Mutating a minibinder against the copper chaperone CopZ

The target was CopZ, a small bacterial protein that carries copper ions to partner proteins.

Target sequence: MKKILYVEGMVCNNCVSHVTEALLEIDGVAGADVVLEPKTATVTLEKEIADEVLKAAVVEAGYDVTVVQNA

Starting design, an 85-residue minibinder: SKELEKVYEKVIKEIEEAEEAEGLLEELKDLTLEILNAVEEGIGEVYVIVPKEEKKRYRWFRRLMWRTMLKEGVQPVDVILIEEN

Folding the sequences together gives this model.
Amino acid sequence: MKKILYVEGMVCNNCVSHVTEALLEIDGVAGADVVLEPKTATVTLEKEIADEVLKAAVVEAGYDVTVVQNA
Amino acid sequence: SKELEKVYEKVIKEIEEAEEAEGLLEELKDLTLEILNAVEEGIGEVYVIVPKEEKKRYRWFRRLMWRTMLKEGVQPVDVILIEEN
């Protein structure tokens, strides 16, 4: 199961690395492809995870999530 | 390929030095090879059955693999952890 997070505030590769690490730390996130264009994080989930948990991890890393959608 | 060999060398060095890998060194070496073989075969997912008490250490290893593969220009593979009850 995959979800796409649209992430604001990512402007450099360090930002990408921080968001990637934050998402992969979540129990149940098996993969996290984070890209600067179009500023998305595509996560592979190995169990059901609430959108708010995914958003919170990105916010805690210092960025904002505008949309979460199913892929 | 040379990129996969570099990933292997870097991951092995990291797990040999990491407290998180203590007592799991051989298991994580084997898993590293399994993941890299999946890359070579074009397989997008690797499934690993892990004891519940070890899941946190395997999550640490999953992050290490992901970061190392990206640094060497290798598209990472999803590693799905299945808890053994």

The site on CopZ took in a helix face (S17, T20, E21, L24, E25), the loop from I26 to V29, a strand from A30 to D33, and nearby K2, T44, E46 and K47. The binder met it mainly with its third helix and second strand. All structures and outcomes here were computed, and none was checked by experiment.

The first mutant, W66L in the binder's third helix, was predicted to be strongly deleterious. The tryptophan had lain against target L24, G31, A32 and D33 and hydrogen-bonded to the A32 backbone. Leucine could not be placed with confidence, probably because it covers less surface and has no side-chain donor.

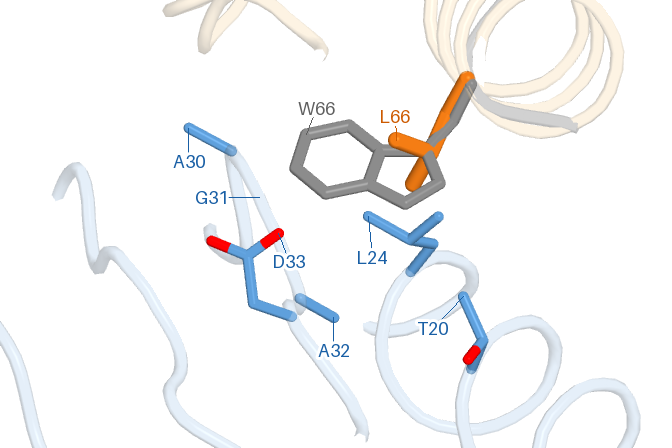
W66L overlaid on the earlier pose near target L24 and A30 to D33, with the old side chain gray, the new one orange and target residues blue. These views use one predicted model apiece and draw its polar contacts as dashes; the description keeps to bonds found in a majority of the models.

With L81A, in the binder's second strand, computed binding went down and the pose became uncertain. L81 had made a backbone hydrogen bond to target E46. Alanine can make the same bond, so that contact did not explain the loss.

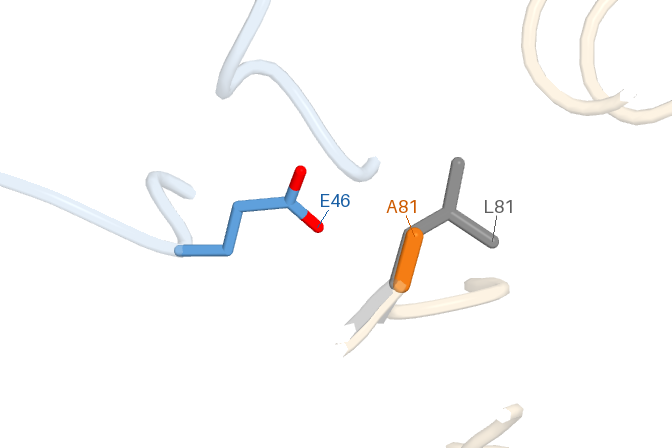
L81A superimposed on the earlier pose, beside target E46.

W66Q lowered computed binding sharply, leaving no reliable model of the complex. Glutamine can donate a hydrogen bond, as tryptophan had to target A32, but has no broad ring to lay over L24 and G31. Together with W66L, this suggested that neither a donor nor a modest hydrophobic group was enough alone.

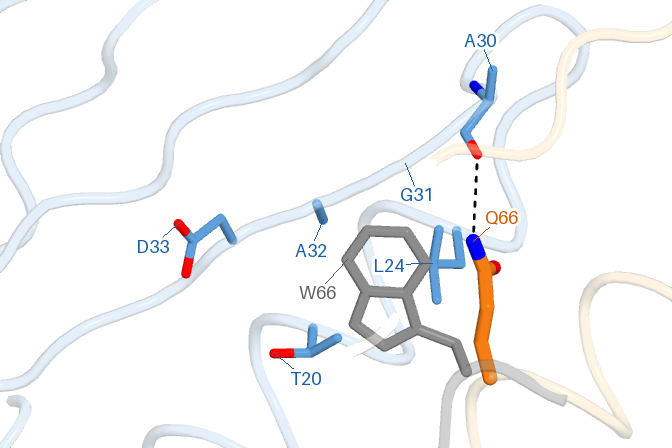
W66Q with target T20, L24 and A30 to D33.

L81H was predicted to be highly deleterious. Histidine retained the backbone that had bonded to target E46, yet no dependable pose emerged. The leucine side chain may have helped to position the binder's strand in a way a polar ring could not.

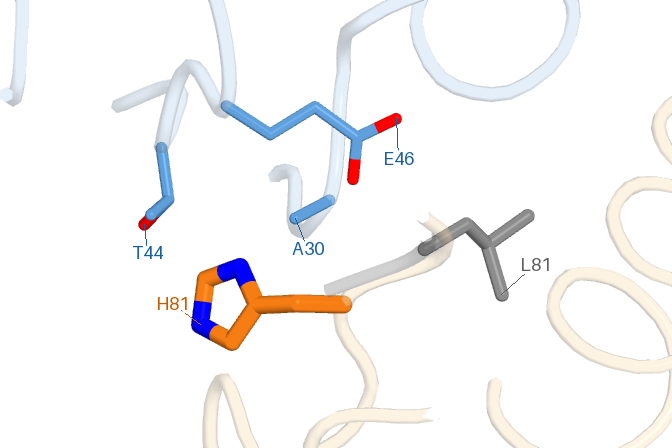
L81H laid onto the earlier pose near target A30, T44 and E46.

Computed binding fell steeply for R63Y, in the third helix. The arginine had rested against target L24 and E25, where a flexible, positive chain suits a hydrophobic residue next to an acidic one. The stiff, neutral tyrosine may have fitted that pairing poorly, and its placement was uncertain.

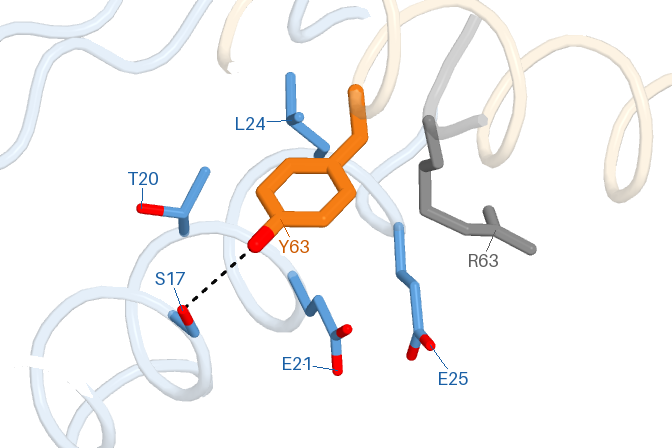
R63Y facing target E21, L24 and E25.

R59K, one helical turn earlier, was predicted to be deleterious. R59 had both leaned on target D27 and formed a salt bridge with it. Lysine kept the charge but gave no trustworthy pose, which hinted that arginine's reach and flat guanidinium group mattered too.

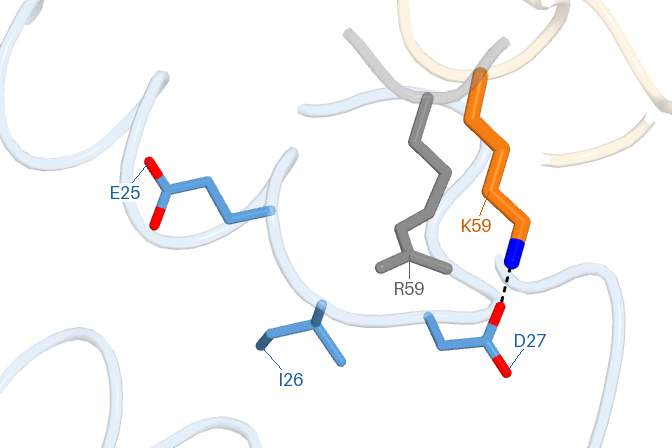
R59K beside target E25, I26 and D27.

D78G, in the second strand, brought computed binding down. The aspartate had touched target T44 and hydrogen-bonded to it. Glycine leaves no side chain to meet T44 and tends to loosen strands, either of which could explain why the binding mode became unclear.

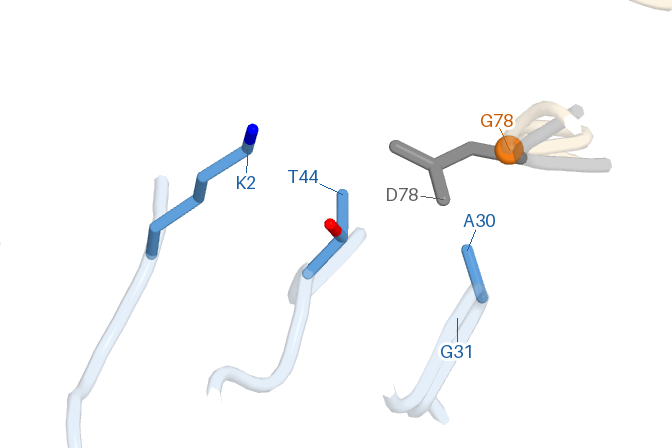
D78G near target K2, A30, G31 and T44.

The prediction for R62Q, in the third helix, was deleterious. R62 had hydrogen-bonded to the backbone of target V29, contacted A30 and formed a salt bridge with E46. The shorter, neutral glutamine presumably could not span these partners, and the complex was not modelled with confidence.

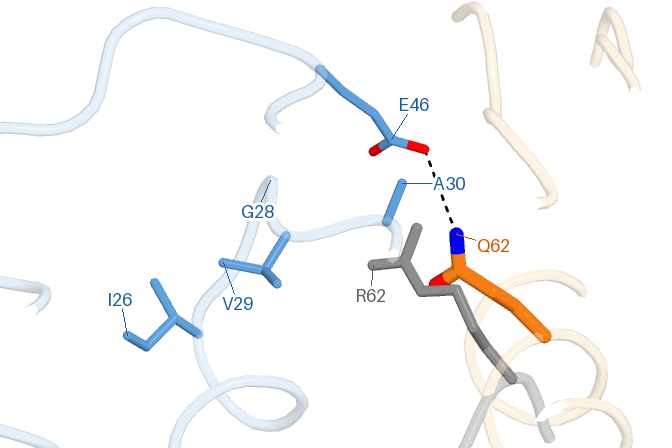
R62Q with target G28, V29, A30 and E46.

For R59F, computed binding dropped and no convincing pose was found. Phenylalanine offered a flat group but no charge for the salt bridge to target D27, a likely mismatch with this acidic loop.

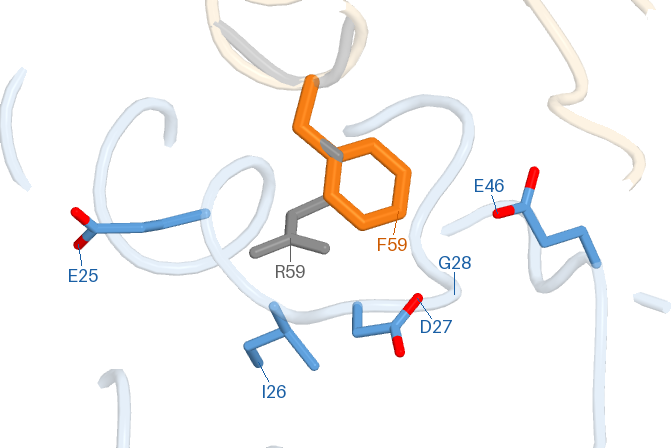
R59F overlaid on the earlier pose near target E25 to G28 and E46.

V79D, in the second strand, was predicted to be deleterious. V79 had shared a backbone-to-backbone hydrogen bond with target A30, and the mutant's position was unresolved. Aspartate could in principle keep that bond, but it favors strands less than valine does and may have been unwelcome near an acidic surface.

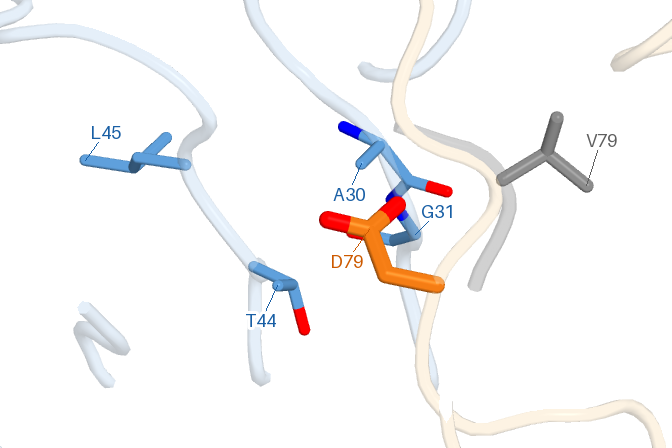
V79D superimposed on the earlier pose near target A30, G31, T44 and L45.

D78I was predicted to be strongly beneficial and became the running best. Isoleucine gave up the hydrogen bond to target T44 but lay against both T44 and A30. Elsewhere, binder I80 came into contact with target E46, while V79 lost its backbone bond to A30. Given the glycine result, removing the acid was evidently not enough. A branched, strand-favoring side chain covering the methyl groups of A30 and T44 seemed the likelier source of the gain.

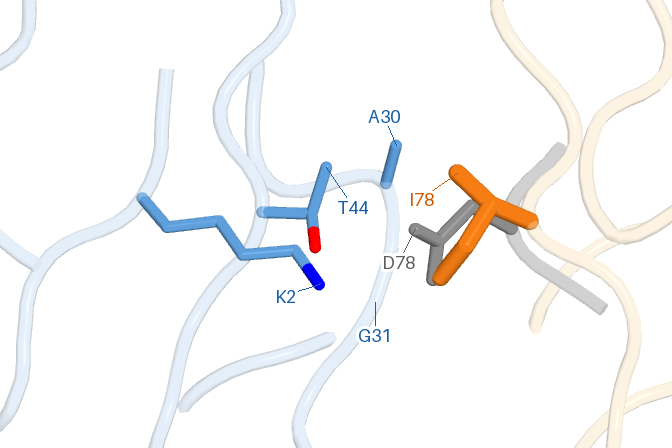
D78I with target K2, A30, G31 and T44.

R62I, made on this new running best, sent computed binding far down. Isoleucine could replace neither the hydrogen bond to target V29 nor the salt bridge to E46, and the pose was doubtful. As with glutamine, the loss of arginine's length and charge was a plausible cause.

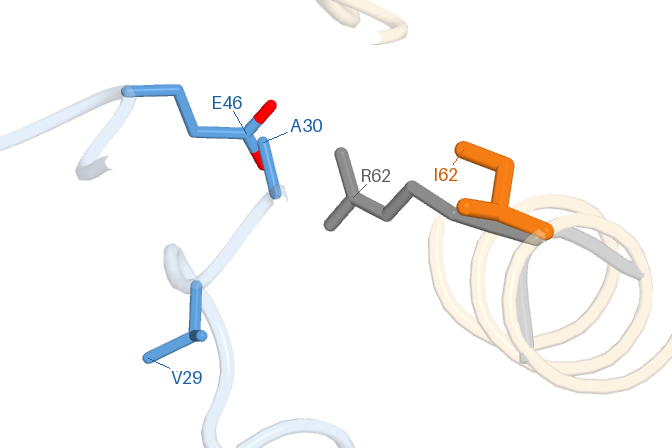
R62I laid onto the earlier pose near target V29, A30 and E46.

R59H was predicted to be deleterious. Histidine hydrogen-bonded to the backbone of target L24 and E25, but the contact and salt bridge with D27 disappeared, and binder I78 no longer touched target A30. The new bonds apparently did not make up for these losses. Like lysine and phenylalanine, histidine lacked arginine's combination of charge and flat, hydrogen-bonding tip.

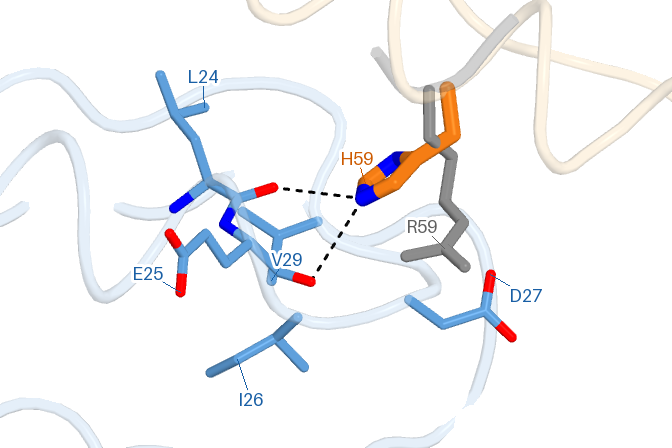
R59H among target L24, E25, I26, D27 and V29.

A large fall in computed binding followed L81R, with no credible placement of the binder. Arginine might have paired with target E46, the partner of the old backbone bond, but the nearby acid did not rescue it. The contacts again left the result unexplained, although all the replacements were consistent with a need for leucine's hydrophobic bulk.

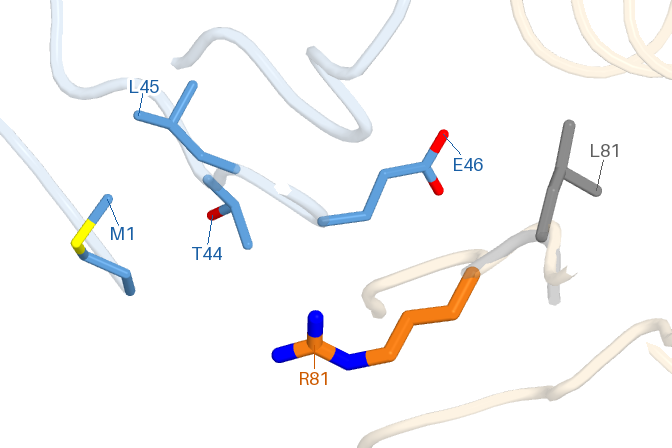
L81R overlaid on the earlier pose near target M1, T44, L45 and E46.

Computed binding went up with R67M, in the third helix, and this mutant, carrying D78I, became the running best. Arginine had formed a salt bridge with target E21, whereas methionine lay along S17, T20 and E21. An exposed salt bridge often contributes little because water competes for both charges, so broader contact with the helix was probably worth more.

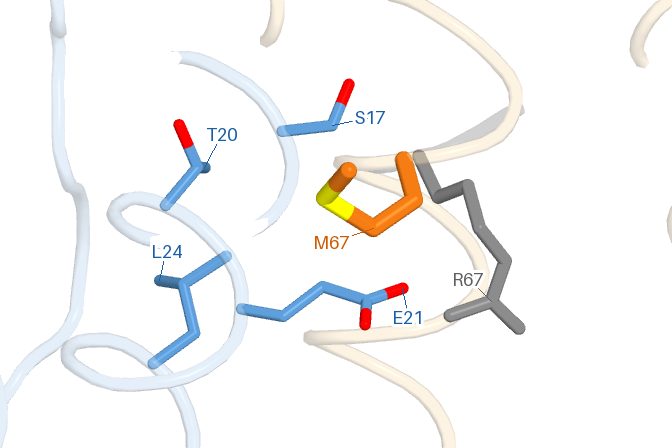
R67M against target S17, T20, E21 and L24.

K55R, also in the third helix, was predicted to be beneficial and was added to the running best. Like lysine, arginine formed salt bridges with target D27 and E46, and it sat close to the positive K47. With the partners unchanged, the contacts did not account for the gain, though a wider guanidinium group may bridge the acids more easily.

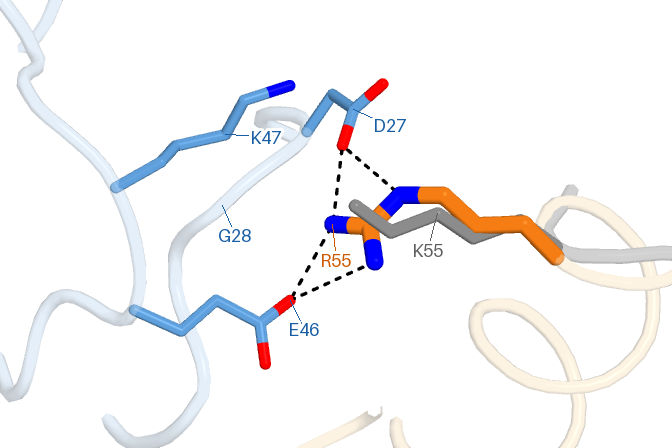
K55R with target D27, G28, E46 and K47.

The best design overall combined D78I, R67M and K55R. Its predicted binding was far better than that of the starting design, and its interface was modelled with confidence.

Final design: SKELEKVYEKVIKEIEEAEEAEGLLEELKDLTLEILNAVEEGIGEVYVIVPKEERKRYRWFRRLMWMTMLKEGVQPVIVILIEEN

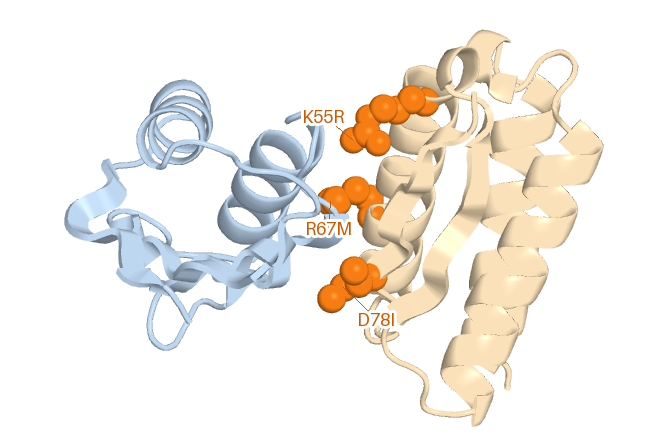
The final complex, with the target pale blue, the binder pale orange and the side chains changed from the start shown as orange spheres.

Against this site, the predictions favored a binder helix with arginines facing the target's acidic residues: R55 between D27 and E46, R59 on D27 and the E25 backbone, R62 reaching from the V29 backbone to E46, and R63 over L24 and E25. On the same helix, they favored tryptophan at 66, covering target L24 and G31 to D33 while bonding to A32, and a flexible hydrophobic methionine at 67 along target S17, T20 and E21.

In the binder's strand, they favored a branched hydrophobic residue at 78 over target A30 and T44, with valine kept at 79 and leucine at 81. Binder Q75 and I80 also contacted target D33 and E46, respectively, but were never varied. The predictions argued against shrinking W66, replacing the arginines at 59, 62 and 63 (even with lysine at 59), and putting glycine at 78, an acid at 79, or a small or polar side chain at 81.